Scientist: A valine at the end of a helix offers a hydrophobic spot among the charged residues of this site on HndB, a subunit of a bacterial NADP-reducing hydrogenase.

The target sequence is: MPTVKSLDDLRKIKEQAMQKREIKTASGQAQVTVAMGTCGIAAGARETMKAVLETIEADQLQGIVVTQTGCIGLCEWEPIVQVTIGDQPKVTYGKVTPERAQQILKEHVVGGQVVKNLVVPA

The starting nanobody is: QLQLVESGGGLVQAGGSLRLSCTASGSDYNLGWFRQGPGKEREFVAVIYLRSGSTYYVDSVKGRFTISRDNAKNTLYLQMNSLKSEDTAVYYCAAKDVNKVGFSYWGKGTRVTVSS

This is the structural model for those sequences.
Amino acid sequence: MPTVKSLDDLRKIKEQAMQKREIKTASGQAQVTVAMGTCGIAAGARETMKAVLETIEADQLQGIVVTQTGCIGLCEWEPIVQVTIGDQPKVTYGKVTPERAQQILKEHVVGGQVVKNLVVPA
Amino acid sequence: QLQLVESGGGLVQAGGSLRLSCTASGSDYNLGWFRQGPGKEREFVAVIYLRSGSTYYVDSVKGRFTISRDNAKNTLYLQMNSLKSEDTAVYYCAAKDVNKVGFSYWGKGTRVTVSS
């Protein structure tokens, strides 16, 4: 698997993943957002983003748009990953390690099952 | 036309084993198993990815269930070992287009009952 060594490398990987995404807003589209504000990065959000991108590439997952956002005000729950599938409500996950990012992609994004124990309390 | 036909369900004692089968014509699908227990929502169990051949299982079945695919026979399998009463459900074979996110095609299901 490729190793992300710098912020510039992460940006290039993100841009490549977004360019691969020519799929339009069909009902089967998913958006995966990683919070990349200062709190998130300090808590490991770069590693979490790397795991998201690597999981998508390793299993050639389609229909997924990966984005980033700044701080969303939940610093104690960082790293945060948000998932939206089609018209379903956005689900916010907290304390998302690289392993948990893979779990979220496989179970929620592919399998349609929210990973309830990782959801930030609303 | 994609057709999904499950078989192999039945009654089994806790600790026992069953193997489910699903005939799934077509080569452009990721295949998976879902289940719906009494009074519960349908839940994801396992998937096998067409392109990578990799598998993924929910934690509650990991180590006990094995998903596999025989491409020559167009058949998906779910080997279920060390069955628990909590595994009682109608099991559904499902297919997703490799170019889409979600599962769009569903079999009619096969019932598995695990007696304690």
């Amino acid at each position: 698997m490729p190793t992300v060594k710098s912020l510039d490398d992460l940006r290039k990987i993100k841009e490549q993943a977004m360019q691969k995404r020519e799929i339009k807003t069909a009902s089967g589209q998913a958006q995966v957002t990683v919070a990349m504000g200062t709190c998130g990065i300090a808590a490991g959000a770069r590693e979490t983003m790397k795991a998201v991108l690597e999981t998508i590439e390793a299993d050639q997952l389609q229909g997924i748009v990966v984005t980033q956002t700044g701080c969303i005000g939940l610093c104690e729950w960082e790293p945060i990953v948000q998932v939206t599938i089609g018209d379903q409500p956005k689900v916010t996950y907290g304390k998302v390690t690289p392993e948990r990012a893979q779990q979220i992609l496989k179970e929620h994004v592919v399998g349609g099952q929210v990973v309830k124990n990782l959801v930030v309390p609303a | 036309q994609l057709q999904l036909v499950e078989s192999g369900g039945g009654l089994v004692q806790a600790g026992g084993s069953l193997r489910l089968s699903c005939t799934a014509s077509g080569s452009d699908y990721n295949l998976g198993w879902f289940r719906q227990g009494p009074g519960k929502e349908r839940e994801f169990v396992a998937v096998i990815y067409l392109r990578s051949g990799s598998t993924y299982y929910v934690d509650s079945v990991k180590g006990r269930f094995t998903i596999s695919r025989d491409n020559a026979k167009n058949t998906l399998y779910l080997q279920m070992n060390s069955l628990k009463s909590e595994d009682t459900a109608v099991y559904y074979c499902a297919a997703k287009d490799v170019n889409k996110v979600g599962f769009s095609y569903w079999g009619k299901g096969t019932r598995v009952t695990v007696s304690s």

Numbering runs sequentially along each chain, with no antibody scheme. How do the two meet?

Colleague: Every structure and outcome here comes from computed models of the complex and assessments of their interfaces, with nothing measured. That valine, target V110, lies against binder F103 and Y49. Binder Y56 rests on K106 and E107 of the same target helix, with binder F34 and F44 against G111 at its tip. Binder S52 and S54 hydrogen-bond to D59 on another target helix, and binder V101 reaches target A30 and V109.

Scientist: The first variant has V101K and G102E. Binder V101 sits against target G28, Q29, A30, G63 and V109, while G102 grazes G28. What happens?

Colleague: Predicted binding is greatly reduced, so the starting design remains the running best. No reliable pose emerges. Charge probably suits this largely nonpolar patch poorly, though either substitution could be responsible.

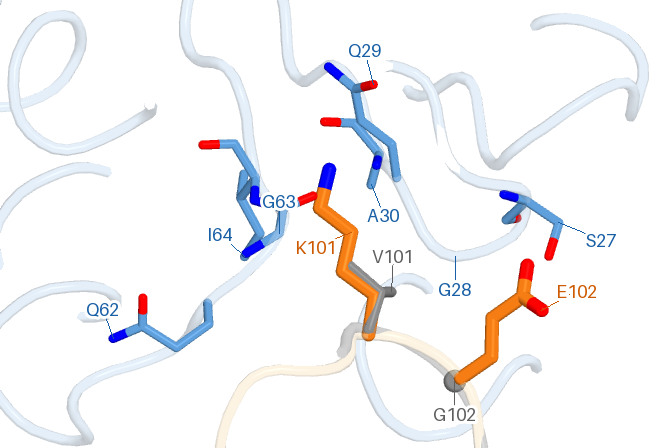
V101K and G102E overlaid on the earlier pose near target G28, A30 and G63, with old side chains gray, new ones orange and target residues blue. Here and below, any dashes link polar atoms that lie close in one sampled model; the discussion ignores those that don't recur across predictions.

Scientist: What about Y49F with K96V? Binder Y49 contacts target D59, L61, K106 and V110, and K96 only brushes V110.

Colleague: This variant ranks far higher and becomes the running best. F49 keeps the tyrosine's partners, while V96 makes no lasting contact. Binder F44 gains packing against target Q113 and binder V47 against V110, while binder V101 loses its packing on G28. Removing a hydroxyl and a charge near a hydrophobic surface may make it easier to bury, but the two effects cannot be separated.

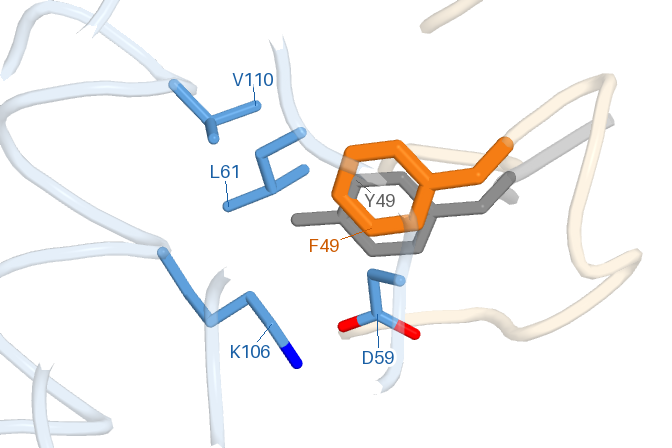
Y49F beside target D59, L61, K106 and V110.

Scientist: On that background, how do Y56D and N99D fare? Binder Y56 lies on target K106 and E107 and hydrogen-bonds to E107, and N99 skims target Q62 and G63.

Colleague: The variant is predicted to bind far worse, and its placement is uncertain. Aspartate at 56 gives up the ring and brings negative charge toward E107, a plausible cause, although N99D may contribute.

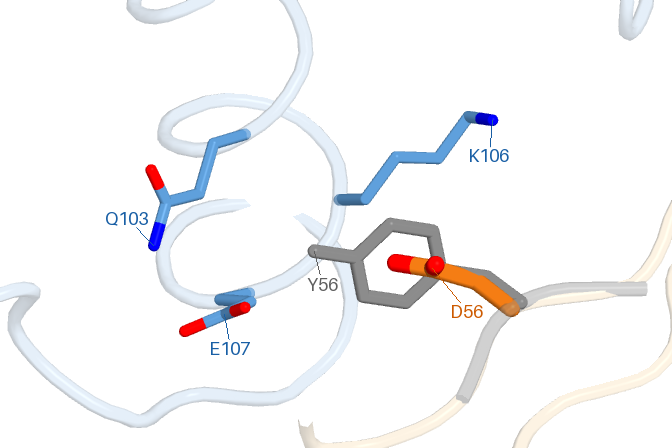
Y56D overlaid on the earlier pose near target Q103, K106 and E107.

Scientist: And S52R with Y56I? Binder S52 touches and hydrogen-bonds to target D59, and Y56 has those same helix contacts.

Colleague: It ranks far lower, with no dependable pose. Arginine looks complementary to D59 but may be too long for the serine's place, and isoleucine cannot supply the tyrosine's flat face or hydrogen bond.

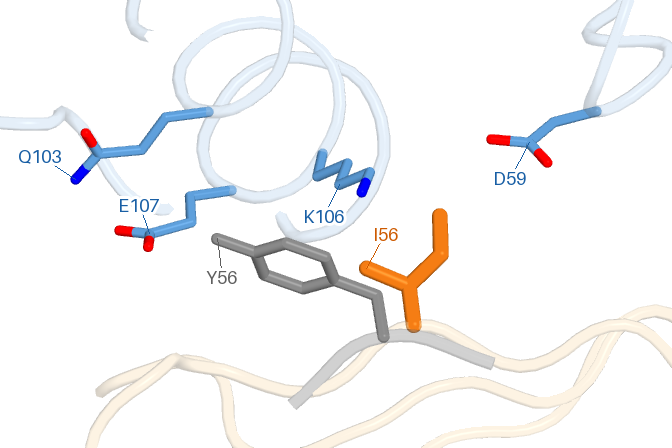
Y56I with target D59, Q103, K106 and E107.

Scientist: F49M and Y56W change both the binder ring on target D59, L61, K106 and V110 and the one on K106 and E107. What follows?

Colleague: The modelled interaction gets weaker. W56 keeps the tyrosine's contacts, hydrogen bond included, and adds target Q102 and Q103, while binder F103 picks up target G111. M49, however, holds only V110. The lost coverage at 49 may outweigh the gains, though tryptophan could carry its own cost.

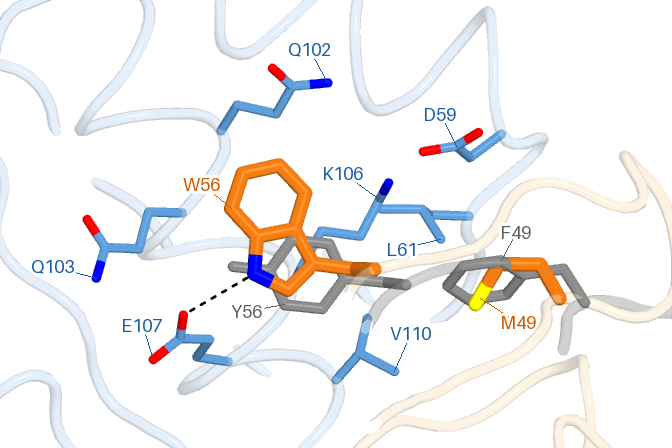
Y56W and F49M among target D59, L61, Q103, K106, E107 and V110.

Scientist: Take V47F and K100N. Binder V47 rests against target V110, and binder K100 against target G28.

Colleague: This is expected to be a much weaker binder. F47 reaches target K106 as well as V110, but N100 only grazes target S27, G28 and Q62. Binder R42 gains a backbone hydrogen bond to target Q113 and binder F103 meets G111, while binder F44 stops packing against both. The bulkier residue at 47 may shift how the nanobody sits.

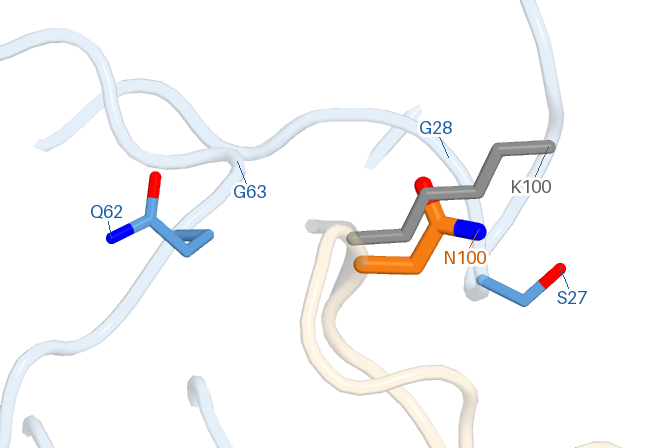
K100N near target S27, G28, Q62 and G63.

Scientist: What do S52E and K100Y do, replacing the binder's serine on target D59 and its lysine on target G28?

Colleague: Predicted binding falls sharply, and the complex has no trustworthy arrangement. Glutamate would face another acid in D59, so repulsion is a reasonable guess. The tyrosine's part is unknown.

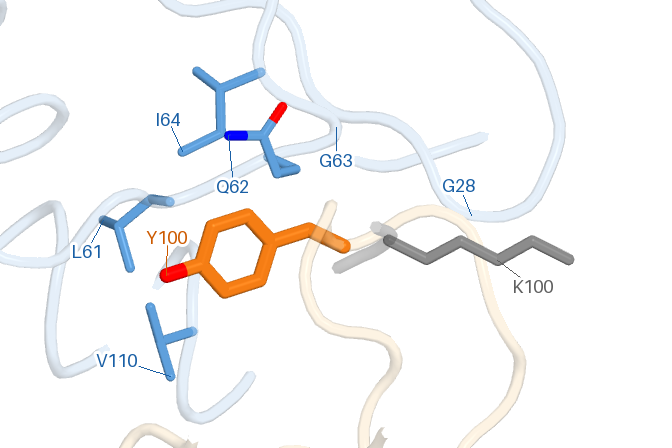
K100Y overlaid on the earlier pose near target G28, Q62 and G63.

Scientist: How about R51L and V98L? Binder R51 leans on target Q60, and V98 lightly touches target Q62.

Colleague: The variant ranks far lower and cannot be placed with confidence. Both positions face polar loop glutamines, which may offer leucine little hydrophobic surface to bury.

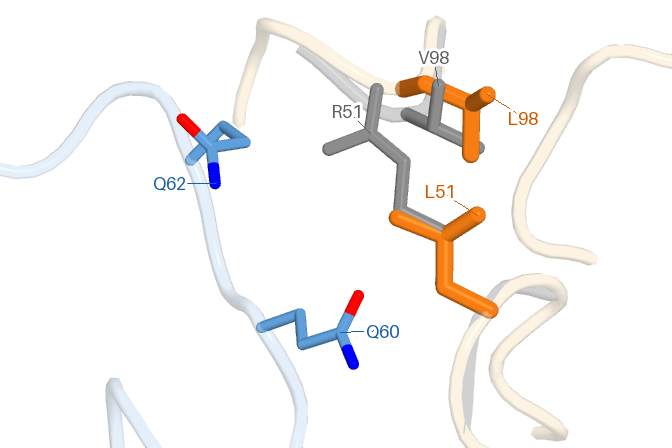
R51L and V98L overlaid on the earlier pose near target Q60 and Q62.

Scientist: Next are F49R and F103L. Both binder rings touch target V110, and F49 also meets D59, L61 and K106.

Colleague: The modelled interaction gets much weaker, leaving no clear pose. Arginine might pair with D59, but it would also bring charge beside L61, V110 and the positive K106. Leucine may also cover V110 less well than a ring.

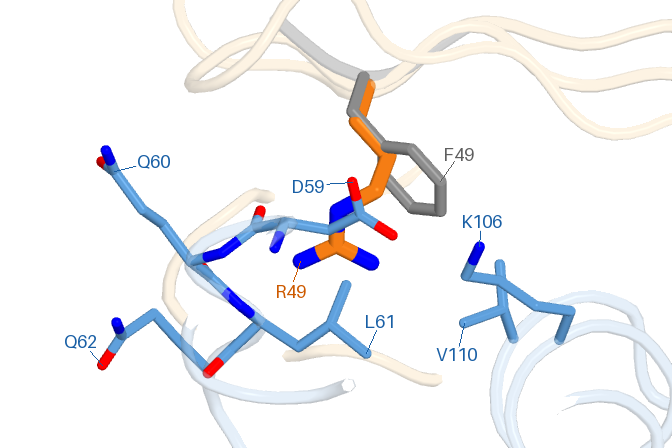
F49R overlaid on the earlier pose near target D59, L61, K106 and V110.

Scientist: And R51Y with F103V, where the original binder residues contact target Q60 and V110 respectively?

Colleague: It is predicted to bind much worse, with no settled placement. Valine may be too short to reach V110, and a rigid tyrosine may fit Q60 less well than a flexible arginine.

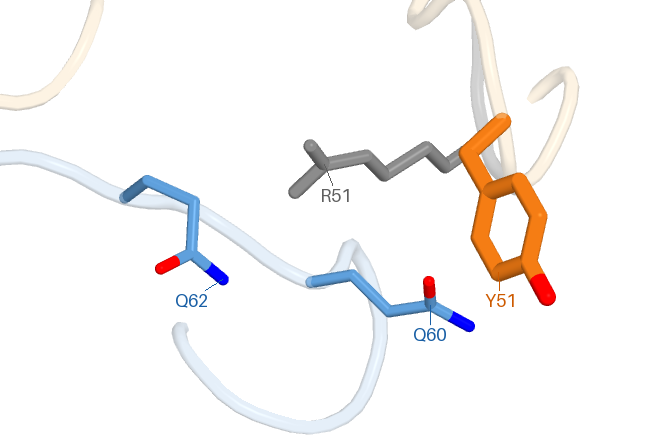
R51Y overlaid on the earlier pose near target Q60 and Q62.

Scientist: Binder V47 and F103 both lie against target V110. What comes of V47I with F103S?

Colleague: Predicted binding is greatly reduced. I47 only brushes V110, S103 has no stable contact, and binder V101 loses target Q29. A salt bridge appears between binder E41 and target K116, but it apparently cannot make up for uncovering V110.

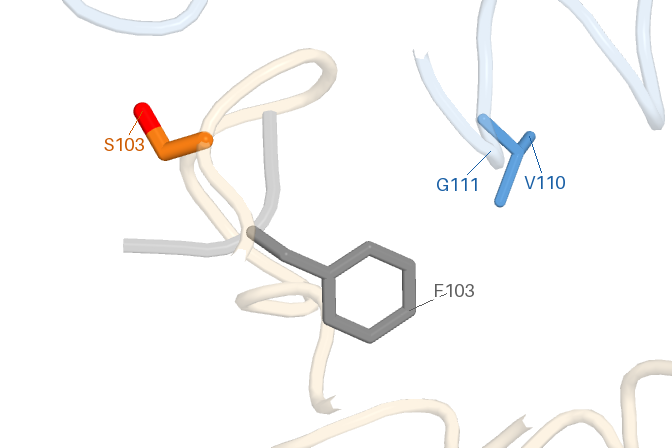
F103S beside target V110 and G111.

Scientist: Consider R51D and Y56E, replacing the binder's arginine on target Q60 and its tyrosine on target K106 and E107.

Colleague: That variant ranks far lower, and its pose is unresolved. The new acids would sit near target D59 and E107, so repulsion probably adds to the loss of packing.

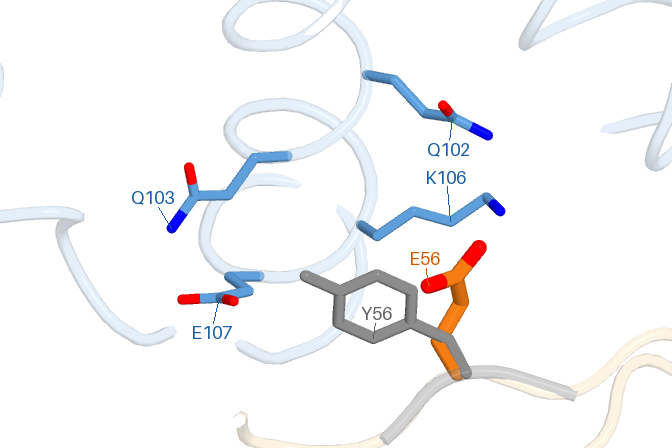
Y56E overlaid on the earlier pose near target Q103, K106 and E107.

Scientist: What about S54G and V101L? Binder S54 hydrogen-bonds to target D59. V101 now contacts target Q29, A30, I64 and V109, with a backbone hydrogen bond to G28.

Colleague: Predicted binding is improved, and both substitutions join the running best. L101 sits against target Q29, A30, G63 and V109, while G54 hardly touches D59. Binder V58 gains packing on target E107, and binder V47 loses its packing on V110. Leucine may fill its patch better, or glycine may let its loop relax. The contacts do not settle which.

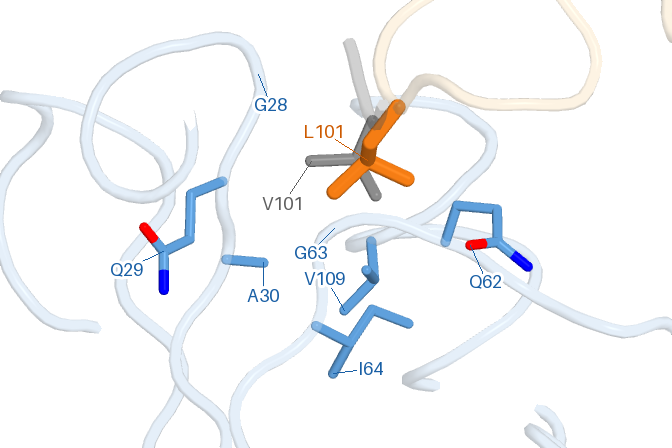
V101L among target Q29, A30, G63, I64 and V109.

Scientist: From there, how do F49R and Y56Q fare? Binder F49 still spans target D59, L61, K106 and V110, and Y56 covers K106 and hydrogen-bonds to E107.

Colleague: The variant is expected to be a far weaker binder, and no reliable pose emerges. Flexible polar side chains probably cannot replace the broad surfaces these rings lay against the helix.

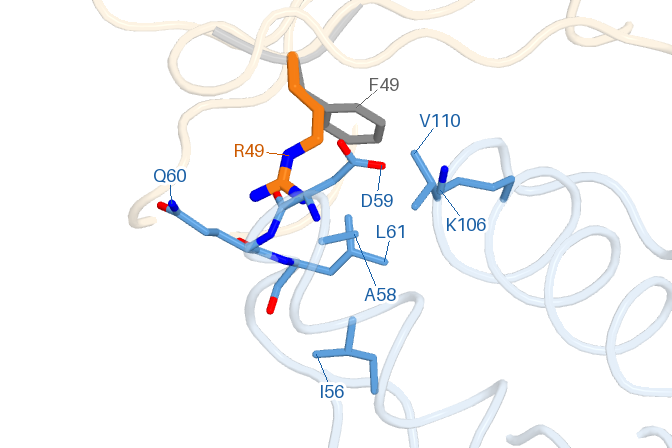
F49R overlaid on the earlier pose near target D59, L61, K106 and V110.

Scientist: And F49H with R51H, changing that same phenylalanine and the binder arginine on target Q60?

Colleague: It ranks far lower, with its position on the target uncertain. Histidine keeps a ring at 49 but is smaller and more polar, which may suit L61 and V110 poorly. At 51 it lacks arginine's reach.

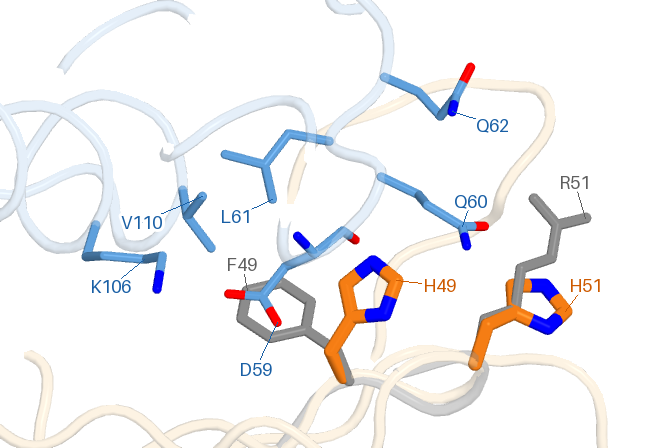
F49H and R51H overlaid on the earlier pose near target Q60, L61 and V110.

Scientist: What happens with V47I and L101N? Binder V47 now just grazes target V110, while L101 lies on target Q29, A30, G63 and V109.

Colleague: The variant is predicted to bind worse. I47 still only grazes V110, N101 makes merely glancing contacts around the leucine's patch, and binder F49 loses its packing on V110. A polar amide likely fills that patch less well, though V47I may share the blame.

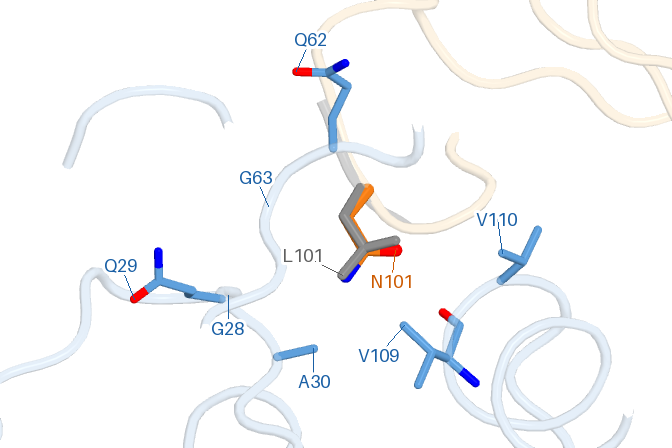
L101N among target Q29, A30, G63, V109 and V110.

Scientist: How about G54H and N99L? Binder G54 and N99 make only faint contact, with target D59 and Q62 respectively.

Colleague: The modelled interaction gets far weaker. Yet H54 packs against D59 and hydrogen-bonds to it, and L99 still brushes Q62. The contacts do not explain this result.

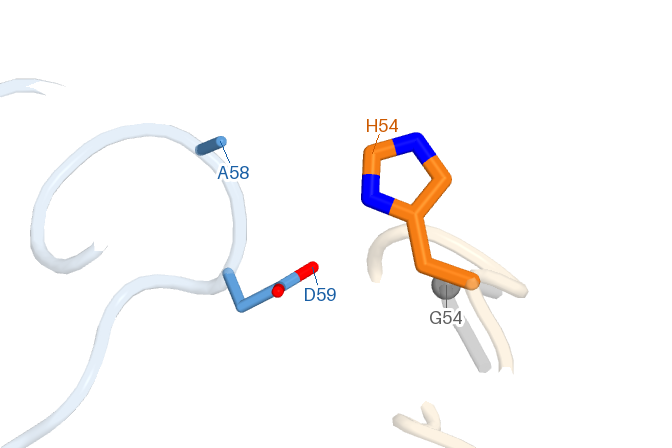
G54H beside target A58 and D59.

Scientist: Which design ranks highest overall?

Colleague: The one carrying Y49F, S54G, K96V and V101L. It ranks far above the start, and its interface is predicted with confidence.

Its sequence is: QLQLVESGGGLVQAGGSLRLSCTASGSDYNLGWFRQGPGKEREFVAVIFLRSGGTYYVDSVKGRFTISRDNAKNTLYLQMNSLKSEDTAVYYCAAVDVNKLGFSYWGKGTRVTVSS

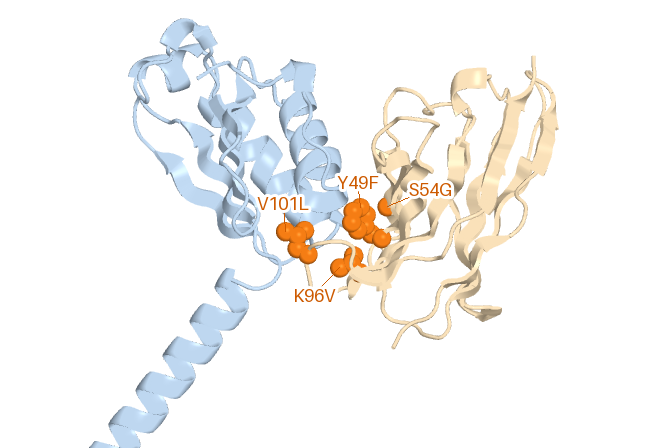
The whole final complex, with the target pale blue, the binder pale orange and side chains that differ from the start as orange spheres.

Scientist: So what does this target want from a binder?

Colleague: The predictions favor hydrophobic cover around target V110, with phenylalanines at binder 49 and 103, and an aliphatic residue such as leucine at binder 101 against target A30 and V109. At the polar rim, they favor binder Y56 on target K106 and E107, binder R51 on Q60, and the small binder S52 hydrogen-bonding to D59. Binder F34 and F44 cover the helix tip at G111, though no variant changes them. Glycine at binder 54 and valine at 96 fit with little or no target contact.

Because the substitutions come in pairs, these individual preferences are inferences. The predictions argue against charged or strongly polar side chains at binder 49, 101 and 103, against shrinking 103 or enlarging 47, and against acids at 51, 52 and 56, near the target's own acids. They favor preserving the central packing over adding a hydrogen bond or salt bridge at the edge.